# Substitutions in a nanobody against a GlxA-family regulator

Target, a Bradyrhizobium GlxA-family transcriptional regulator with an amidase domain (the sequence may cover only one domain): MFSPPVTGSAAQLLLSAHAAEIVVHALFGERGWIAADPATDLQWTRLQSVKQRMDADLAYPWSIDELARNAGLSRRSFNQKFRMAYGQSAIDYLRAQRLDAARAFLIHQRLSVTEAAYRVGYAHPANFATAFRRRFGHSPSHYQ

Starting nanobody (VHH): EVQLVESGGGLVQAGGSLRLSCVASGISVERSFMAWYRQPPGNERDWVATIFLSSTTYADSVKGRFTVSRDNAKNTLYLQMNSLEPEDTATYYCWDIQNDIWGQGTLVTVSS

Predicted complex (target, then binder):
Amino acid sequence: MFSPPVTGSAAQLLLSAHAAEIVVHALFGERGWIAADPATDLQWTRLQSVKQRMDADLAYPWSIDELARNAGLSRRSFNQKFRMAYGQSAIDYLRAQRLDAARAFLIHQRLSVTEAAYRVGYAHPANFATAFRRRFGHSPSHYQ
Amino acid sequence: EVQLVESGGGLVQAGGSLRLSCVASGISVERSFMAWYRQPPGNERDWVATIFLSSTTYADSVKGRFTVSRDNAKNTLYLQMNSLEPEDTATYYCWDIQNDIWGQGTLVTVSS
């Protein structure tokens, strides 16, 4: 049961500050004060598992539909929960992880720009170079 | 009753370090999907870091400077903040994502 109090609760602050992004608590065990709904716990566990899979295979062509399905959530609910848990959309997260990994490849493995782009899942090196410059302030050729 | 209580905030000079604590009661920090958020003065709340089991994830703005950890025996979540910058000035909150439980926050002020 989710019932934010008028004062003193971060849940109250969240609702008042982010009303347009409302998401949306549990039954609890015997004498325990842990109020965890097993179905809700499974959704968060699956979302974390999906995030770990993205981290492990950045080059795979992840789509929002596939990520949400693997988490057992609608696309809208997945985006909302992912943003709540990790502060950004799953696609923005994936882009950041790919660019960080590509930078490491350029620096530590001395890959070409084209090789680094393909290694992290960019189909087009020009799109990679644009995104890289936006994130790091210089082109990937800086490390050549 | 489930409660999260943050502490360890205060005034610190730029470049300094500070460790925040979040003591939990009524839940287990070991088994919880937990996050740190912060709200800079006059601004919206920003995500800082998330921890679940052995996985930690950080916002770009704090990566490499902040570390989340747990002490399961004390049922406490920590945020170690190093190389603090004036932009880090905010009220810091811990959050139990699964149960939607927030603490009341602890203020960190970083001066030049």
């Amino acid at each position: 049961m989710f019932s934010p109090p008028v004062t003193g609760s971060a849940a109250q602050l969240l609702l008042s500050a982010h009303a347009a992004e409302i998401v949306v608590h549990a039954l609890f065990g015997e004498r325990g004060w842990i109020a965890a709904d097993p179905a809700t716990d499974l959704q968060w566990t699956r979302l974390q598992s999906v995030k770990q899979r993205m981290d492990a295979d950045l080059a795979y062509p992840w789509s929002i539909d596939e990520l949400a399905r693997n988490a057992g959530l609608s696309r809208r609910s997945f985006n909302q929960k992912f943003r709540m848990a990790y502060g950004q959309s799953a696609i923005d997260y994936l882009r950041a992880q790919r660019l960080d990994a590509a930078r490491a490849f350029l620096i530590h493995q001395r890959l070409s720009v084209t090789e680094a782009a393909y290694r992290v899942g960019y189909a087009h090196p020009a799109n990679f170079a644009t995104a890289f410059r936006r994130r790091f302030g210089h082109s990937p050729s800086h490390y050549q | 009753e489930v409660q999260l209580v943050e502490s360890g905030g205060g005034l610190v000079q730029a470049g300094g370090s500070l460790r925040l604590s979040c003591v939990a009661s009524g839940i287990s920090v070991e088994r919880s999907f937990m996050a740190w958020y912060r709200q800079p003065p006059g601004n919206e709340r920003d995500w800082v870091a998330t921890i679940f089991l052995s996985s930690t994830t950080y916002a770009d703005s704090v990566k490499g400077r902040f570390t989340v950890s747990r002490d399961n025996a004390k049922n406490t979540l920590y945020l170690q903040m190093n190389s603090l910058e004036p932009e880090d000035t905010a009220t810091y909150y811990c959050w139990d994502i699964q149960n939607d439980i927030w603490g009341q926050g602890t203020l960190v002020t970083v001066s030049s």

The site is mostly helical. Target W44, M84, A85 and Y86 form a hydrophobic patch, bordered by polar D41, T45, Q48 and K51, with a loop carrying W33 to A36 nearby. The nanobody meets this surface with its three CDR loops and part of its framework. Numbering is sequential along each chain and follows no antibody scheme.

All structures and binding outcomes here are computed predictions, not measurements. Each mutant is made from, and compared with, the parent sequence, meaning the best design so far.

## Mutant 1: I97L, N99M

In CDR3, binder I97 rests against target W44 and A85, while binder N99 only grazes target A36. The predicted effect of I97L and N99M is improved target engagement, and this mutant becomes the parent sequence.

L97 keeps both contacts and adds target M84, and M99 lies against target A35 and A36. The pose shifts, and binder F33 leaves target Y86. Broader nonpolar contact probably explains the gain, though neither substitution is tested alone.

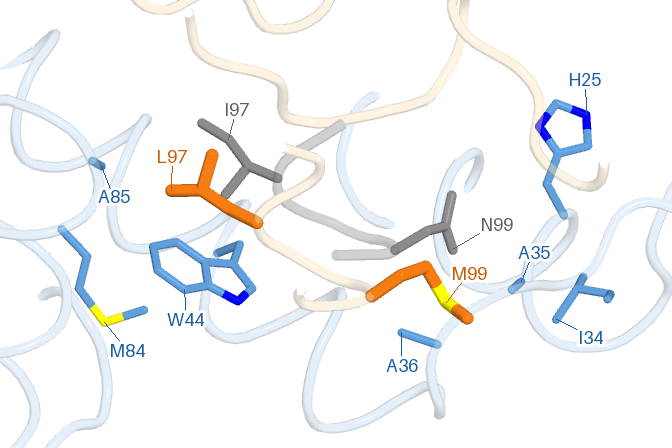
I97L and N99M beside target A35, A36, W44, M84 and A85, with old side chains gray, new ones orange and target residues blue. In every panel, a dashed line is a polar contact in that particular model; the text goes by what most predictions agree on, which may be fewer bonds.

## Mutant 2: S28N, Q98M

S28 in CDR1 sits against target W33, and Q98 in CDR3 hydrogen-bonds to target D41 and leans on W44. The computed verdict is greatly reduced binding, so the parent sequence stays.

In a shifted pose, N28 still meets target W33, and M98 touches target D41 and W44. Methionine cannot replace the amide's hydrogen bond to aspartate, which may be costly when nothing else compensates.

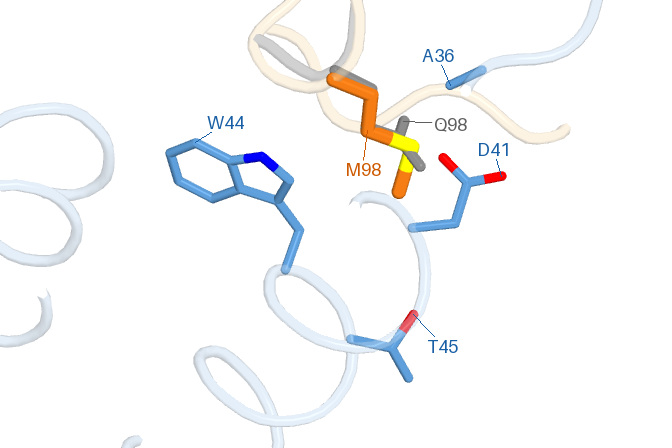
Q98M among target A36, D41, W44 and T45.

## Mutant 3: I27V, R31H, F33Y

All three positions lie in CDR1. I27 brushes target W33 and I34, R31 brushes target W33, and F33 lies against target W44 and A85. With these substitutions in place, the target is predicted to be engaged far worse than by the parent sequence, and none is kept.

The mutant has no reliable pose, so no contacts are available to explain the loss or assign it to one substitution.

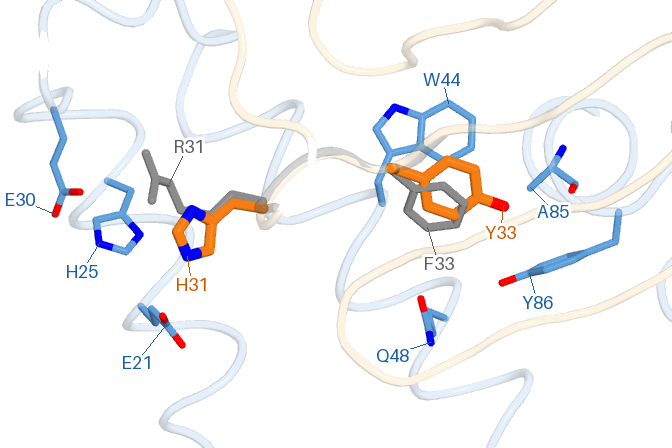
F33Y and R31H laid onto the parent's pose, near target E30, W44, Q48, A85 and Y86.

## Mutant 4: I27D, S55F, L97H

Binder I27 skims target W33 and I34, S55 in CDR2 hydrogen-bonds to target Q48, and L97 nestles among target W44, M84 and A85. The modelled consequence is severely weakened binding, and the parent sequence stands.

The complex cannot be placed with confidence. A polar histidine on the hydrophobic patch and the loss of the serine hydroxyl are both plausible causes.

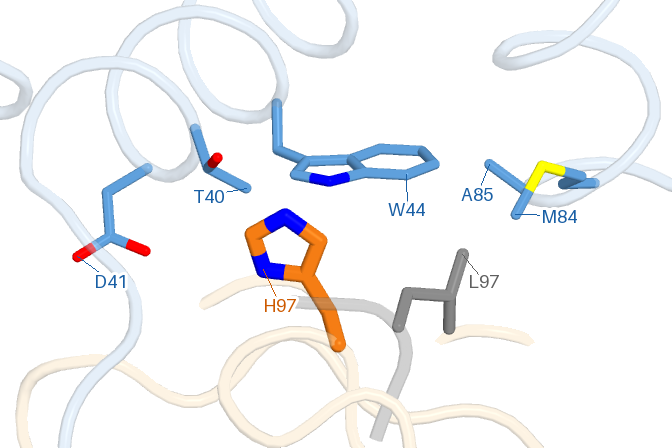
L97H laid onto the parent's pose, near target D41, W44, M84 and A85.

## Mutant 5: G26F, S28V, F33Y

In CDR1, G26 shares a backbone hydrogen bond with target I34, S28 meets target W33, and F33 meets target W44 and A85. Applied to the parent sequence, this set is expected to strongly disfavor binding, and it is dropped.

No dependable pose emerges. Each substitution adds bulk, which might reshape the loop, but there are no contacts to confirm this.

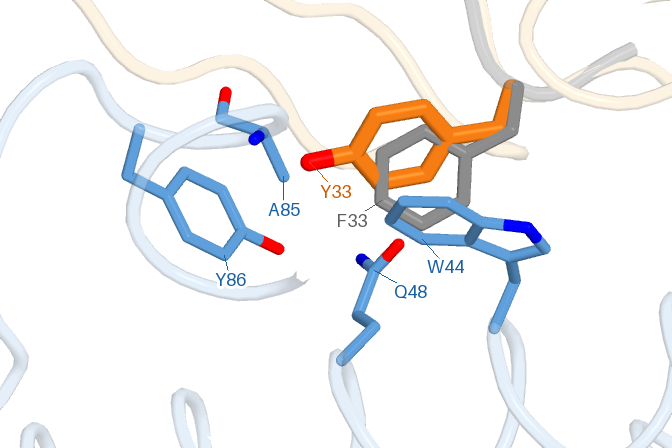
F33Y laid onto the parent's pose, near target W44, Q48, A85 and Y86.

## Mutant 6: G26A, T50D, S55G

Binder G26 bonds to the backbone of target I34. In CDR2, T50 hydrogen-bonds to the backbone of target A85 and touches Y86, while S55 bonds to target Q48. Introducing these substitutions sharply decreases predicted affinity, so the parent sequence is retained.

The pose is again uncertain. Aspartate would bring a charge to the hydrophobic patch and cannot donate a hydrogen bond as threonine does, while glycine removes the serine hydroxyl. Either could contribute.

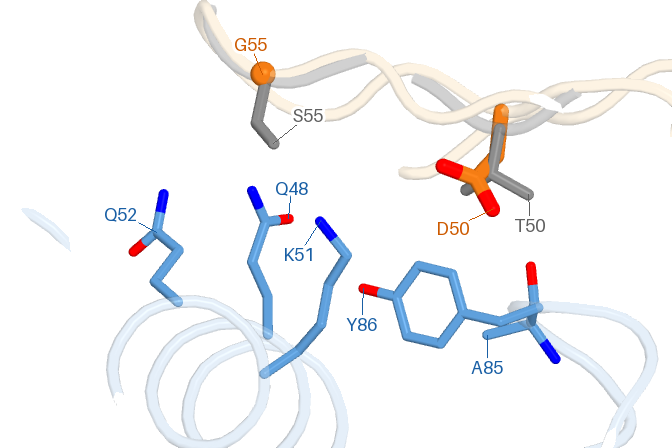
T50D and S55G laid onto the parent's pose, near target Q48, K51, A85 and Y86.

## Mutant 7: I27Y, Q98H

Binder I27 lightly touches target W33 and I34, and Q98 bonds to target D41 while resting on W44. The predicted effect on target engagement is a reduction, and the pair is set aside.

Y27 finds no stable contact. H98 keeps a hydrogen bond to target D41 but leaves W44. Binder F33 regains target Y86, whereas binder W47 and M99 lose their packing against target A85 and A35, respectively. The lost nonpolar contact may outweigh what is gained.

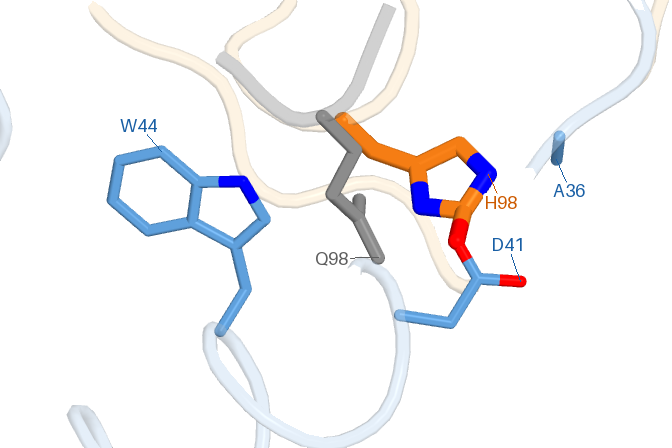
Q98H near target A36, D41 and W44, with the parent laid onto the new pose.

## Mutant 8: F33I, L97Y

Binder F33 and L97 both cover target W44 and A85, and L97 also reaches target M84. The verdict is a large predicted loss of binding, leaving the parent sequence unchanged.

There is no trustworthy pose. Tyrosine may be too large for the leucine's place, and isoleucine may be a poor stand-in for the flat phenyl ring.

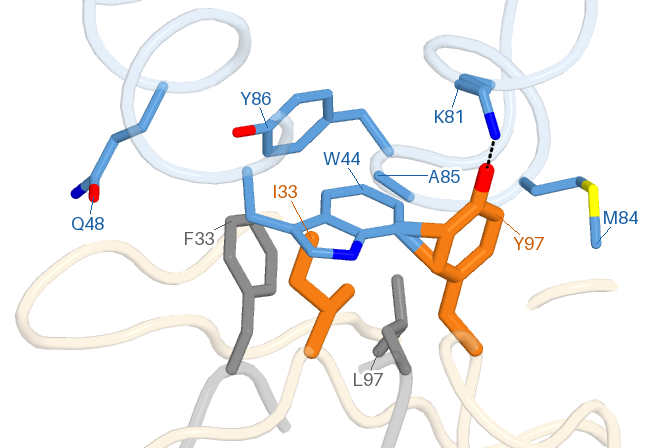
L97Y and F33I near target W44, Q48, M84, A85 and Y86.

## Mutant 9: S28N, F52Y, Q98M

Binder S28 touches target W33, F52 in CDR2 lies against target Q48, and Q98 bonds to target D41 and contacts W44. With these substitutions in place, the target is predicted to be engaged better, and all three enter the parent sequence.

Y52 keeps target Q48 and adds a hydrogen bond to T45. N28 stays on target W33 and bonds to E30, M98 rests on target D41 and W44, and framework N75 now meets target W33. Only F52Y separates this design from mutant 2, so it makes the difference in this background, probably because its hydroxyl anchors CDR2 to the target helix.

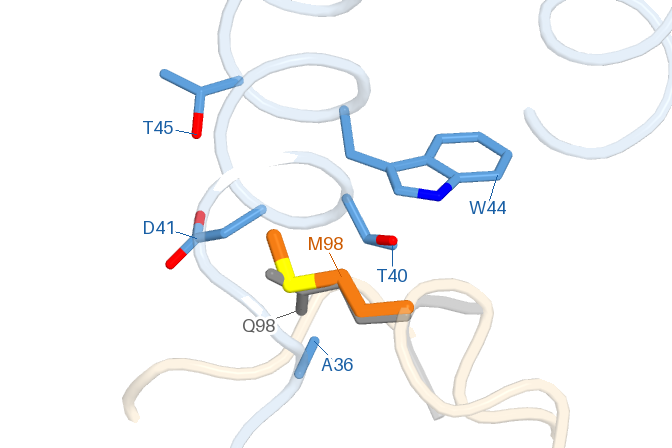
Q98M among target A36, T40, D41, W44 and T45.

## Mutant 10: S55Y, M98Y

Binder S55 hydrogen-bonds to target Q48, and M98 lies across target D41 and W44. The computed consequence is much weaker binding, and neither tyrosine is kept.

Y55 contacts target Q48 and bonds to Q52, while Y98 keeps the methionine's partners and bonds to target T45. Binder F33 gains target Q48, but L97 loses target M84 and M99 loses target A35. The larger rings may push CDR3 out of its fit, at a cost the new hydrogen bonds do not repay.

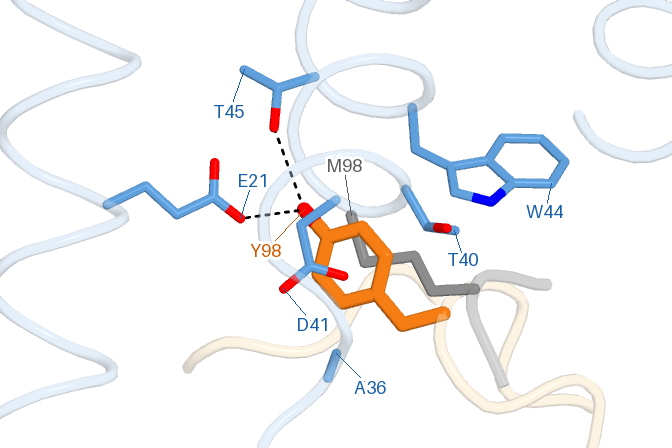
M98Y among target A36, T40, D41, W44 and T45.

## Mutant 11: G26A, W95Y

Binder G26 holds target I34 through a backbone hydrogen bond, and W95 in CDR3 rests on target M84. Applied to the parent sequence, the pair is predicted to favor binding, and both are carried forward.

A26 preserves the bond and now also packs against target I34. Y95 still meets target M84, and binder F33 gains target Q48. The added methyl may settle CDR1, or the smaller ring may allow a closer fit; the two effects are not separated.

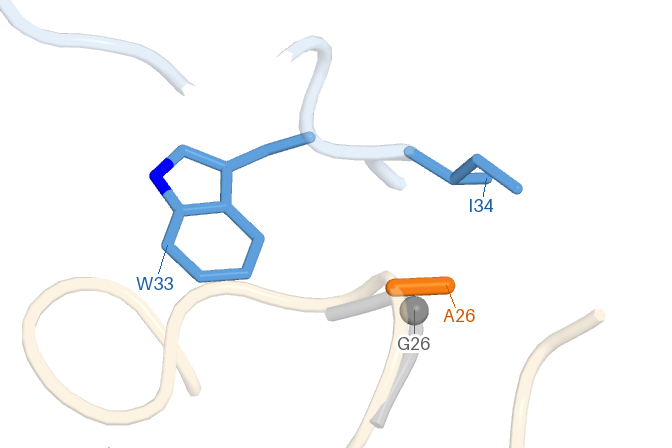
G26A beside target W33 and I34.

## Mutant 12: I27A, S55E

Binder I27 grazes target W33 and I34, and S55 bonds to target Q48. Introducing I27A and S55E greatly decreases modelled affinity, so the parent sequence stays.

E55 hydrogen-bonds to target Q48 and Q52 and forms a salt bridge with K51, but sits near the like-charged target D55. A27 has no lasting contact. The pose shifts: binder V2 leaves target I34, and the hydrogen bonds from A26 to target I34 and from Y52 to target T45 disappear. Repulsion may contribute, as may the removal of an isoleucine that could be supporting CDR1.

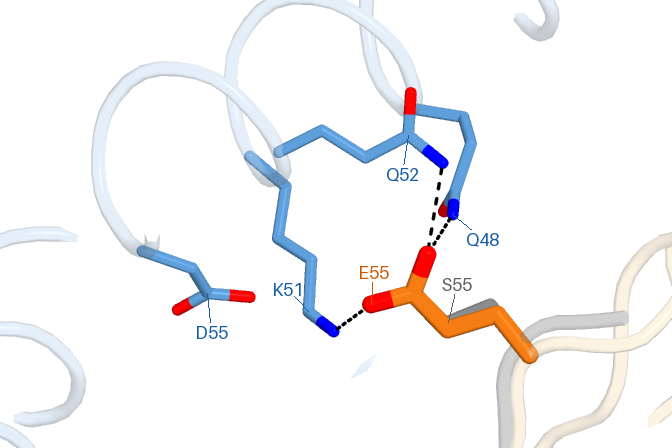
S55E near target Q48, K51, Q52 and D55, with the parent laid onto the new pose.

## Mutant 13: Y52F, Y95W, M99N

These substitutions restore starting residues. Binder Y52 bonds to target T45 and touches Q48, Y95 meets target M84, and M99 covers target A35 and A36. The expected effect is reduced target engagement, and the reversions are discarded.

F52 touches target T45 without bonding to it, though its backbone bonds to target Q48. W95 keeps target M84, N99 trades packing for a bond to the backbone of target A36, and binder F33 loses target Q48. The result is consistent with a useful Y52 hydroxyl and useful nonpolar contact from M99.

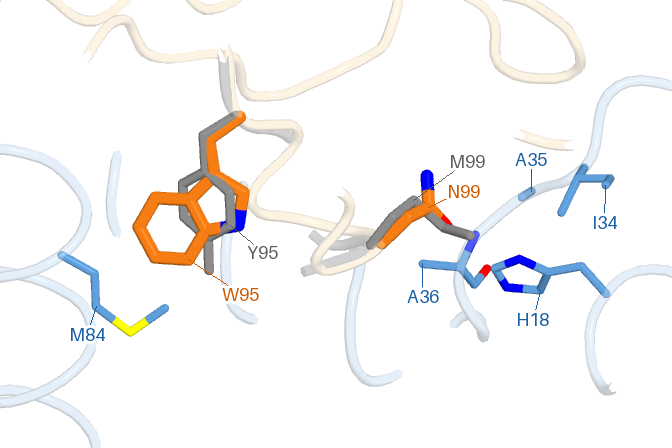
M99N and Y95W near target I34, A35, A36 and M84, with the parent laid onto the new pose.

## Mutant 14: A26M, I27W

Binder A26 both bonds to and lies against target I34, while I27 skims target W33 and I34. The predicted verdict is reduced binding, and the parent sequence holds.

M26 and W27 merely reproduce those contacts. Elsewhere, binder V2 loses target I34, M99 loses target A35, and framework K63 loses its salt bridge to target D100. The extra bulk seems to disturb the wider fit without finding new partners.

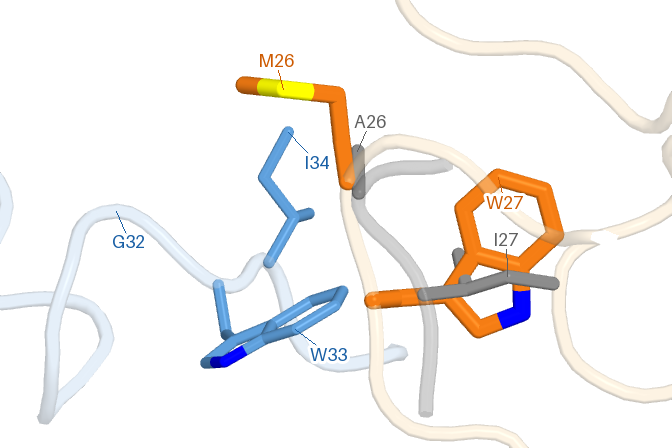
A26M and I27W beside target G32, W33 and I34.

## Mutant 15: N28T, L97I

Binder N28 rests on target W33, and L97 spans target W44, M84 and A85. With N28T and L97I in place, modelled engagement is far worse than for the parent sequence, and both are dropped.

T28 makes no consistent contact, I97 keeps target W44 and A85 but misses M84, and binder M98 leaves target D41. Both new side chains branch close to the backbone, which probably alters their reach.

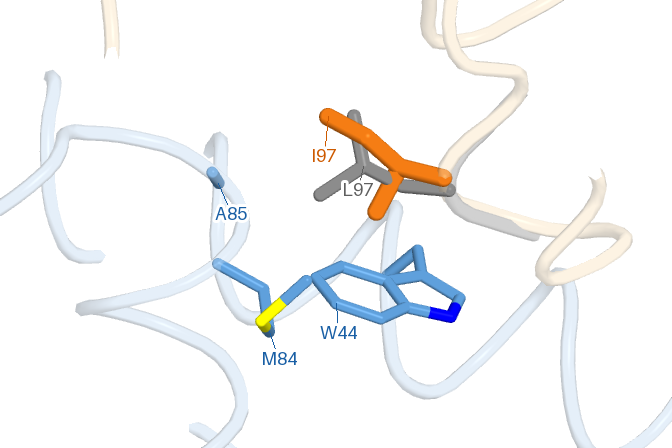
L97I beside target W44, M84 and A85.

## Mutant 16: A26L, S55G, L97I

Binder A26 holds target I34, S55 bonds to target Q48, and L97 contacts target W44, M84 and A85. The predicted consequence is greatly weakened binding, so nothing is carried forward.

L26 keeps the alanine's contacts, but G55 scarcely reaches target Q48 and I97 again misses target M84. Those losses are the likeliest explanation.

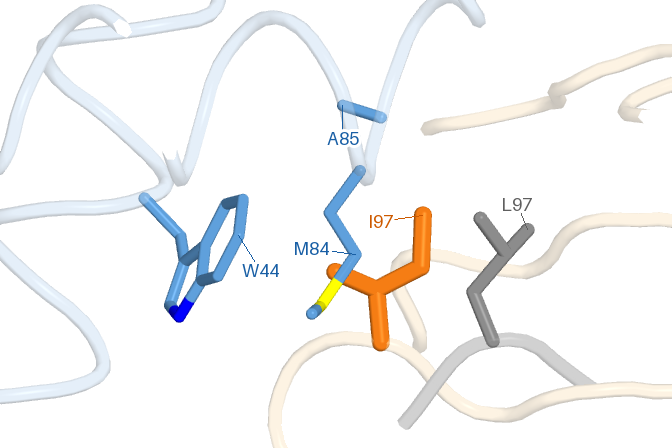
L97I with target W44, M84 and A85.

## Mutant 17: A26M, N28V, M98N

Binder A26 engages target I34, N28 meets target W33, and M98 covers target D41 and W44. Applied to the parent sequence, the set is computed to strongly disfavor binding, and it is not adopted.

M26 has no stable contact, V28 only brushes target G29 and W33, and binder V2 leaves target I34. N98 bonds to target D41 but gives up W44, although the backbone of binder L97 gains a bond to that tryptophan. A loosened CDR1 and thinner CDR3 packing may both contribute.

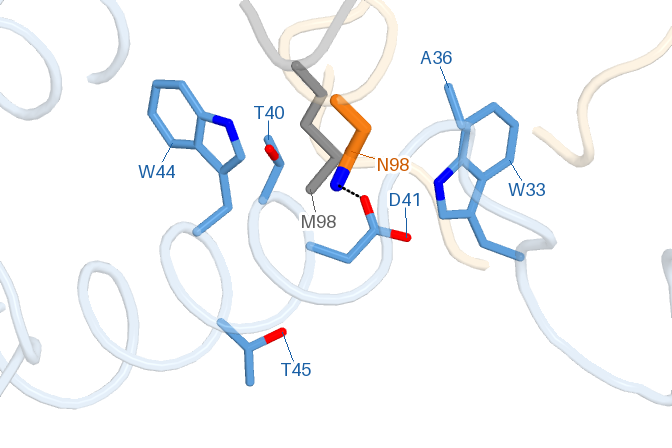
M98N near target A36, T40, D41, W44 and T45.

## Mutant 18: F33Y, M98V

Binder F33 lies against target W44, Q48 and A85, and M98 against target D41 and W44. Introducing F33Y and M98V leaves predicted affinity about unchanged, and the parent sequence is retained.

Y33 keeps target W44 and Q48 and exchanges A85 for Y86, to which it hydrogen-bonds. V98 keeps the methionine's partners and adds target A36. These gains may be offset as binder Y52 loses its bond to target T45 and M99 leaves target A35. F33Y, also present in mutants 3 and 5, is thus tolerated in this combination.

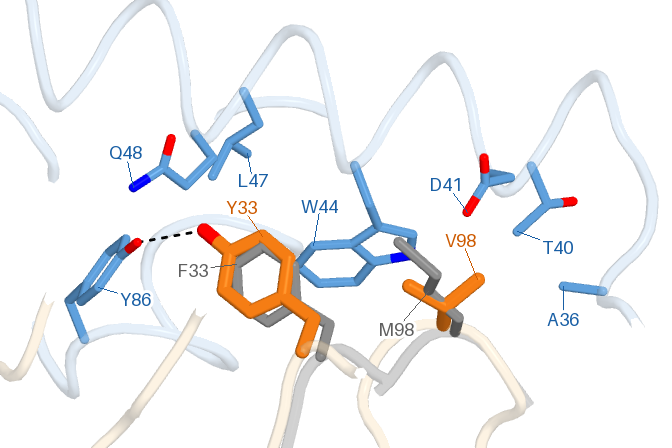
F33Y and M98V near target A36, D41, W44, Q48 and Y86.

## The resulting design and the target's preferences

The best design is mutant 11, which carries G26A, S28N, F52Y, W95Y, I97L, Q98M and N99M. It is predicted to bind far better than the starting nanobody, with a confidently modelled interface.

Final sequence: EVQLVESGGGLVQAGGSLRLSCVASAINVERSFMAWYRQPPGNERDWVATIYLSSTTYADSVKGRFTVSRDNAKNTLYLQMNSLEPEDTATYYCYDLMMDIWGQGTLVTVSS

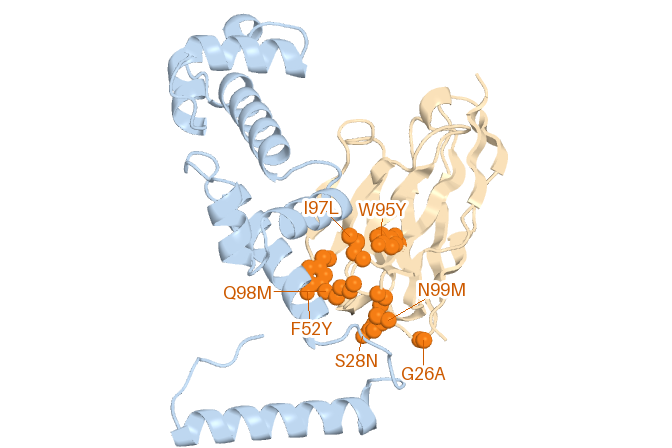
The whole final complex, with the target pale blue, the binder pale orange and side chains that differ from the start as orange spheres.

The predictions favor closely fitted hydrophobic cover for target W44, M84 and A85. On the binder, that means aromatic rings at 33 and 95 and leucine at 97, which reaches target M84 where isoleucine does not. Methionine at 99 suits target A35 and A36. Position 98 accepts methionine alongside Y52, or valine when Y33 is also present, whereas designs that bond to target D41 from here but leave W44 fare worse.

Around this core, the favored binder offers hydroxyls: Y52 to target T45, S55 to target Q48, T57 to target K51, and T50 to the backbone of target A85. In CDR1, a small alanine at 26 fits target I34, N28 rests on target W33, and R31 pairs with target E30. The framework, never varied, bonds to the backbones of target M84 and A85 through Y37 and W47, and forms salt bridges to target R135 and D100 through D60 and K63.

The predictions disfavor designs with bulky residues at binder position 26, replacements for I27 or S55, aspartate at 50, or rings at 97 or 98. These warnings are tentative, since each substitution comes with others. Overall, the favored designs add modest contacts while keeping CDR3 on the hydrophobic patch and CDR1 on the target loop.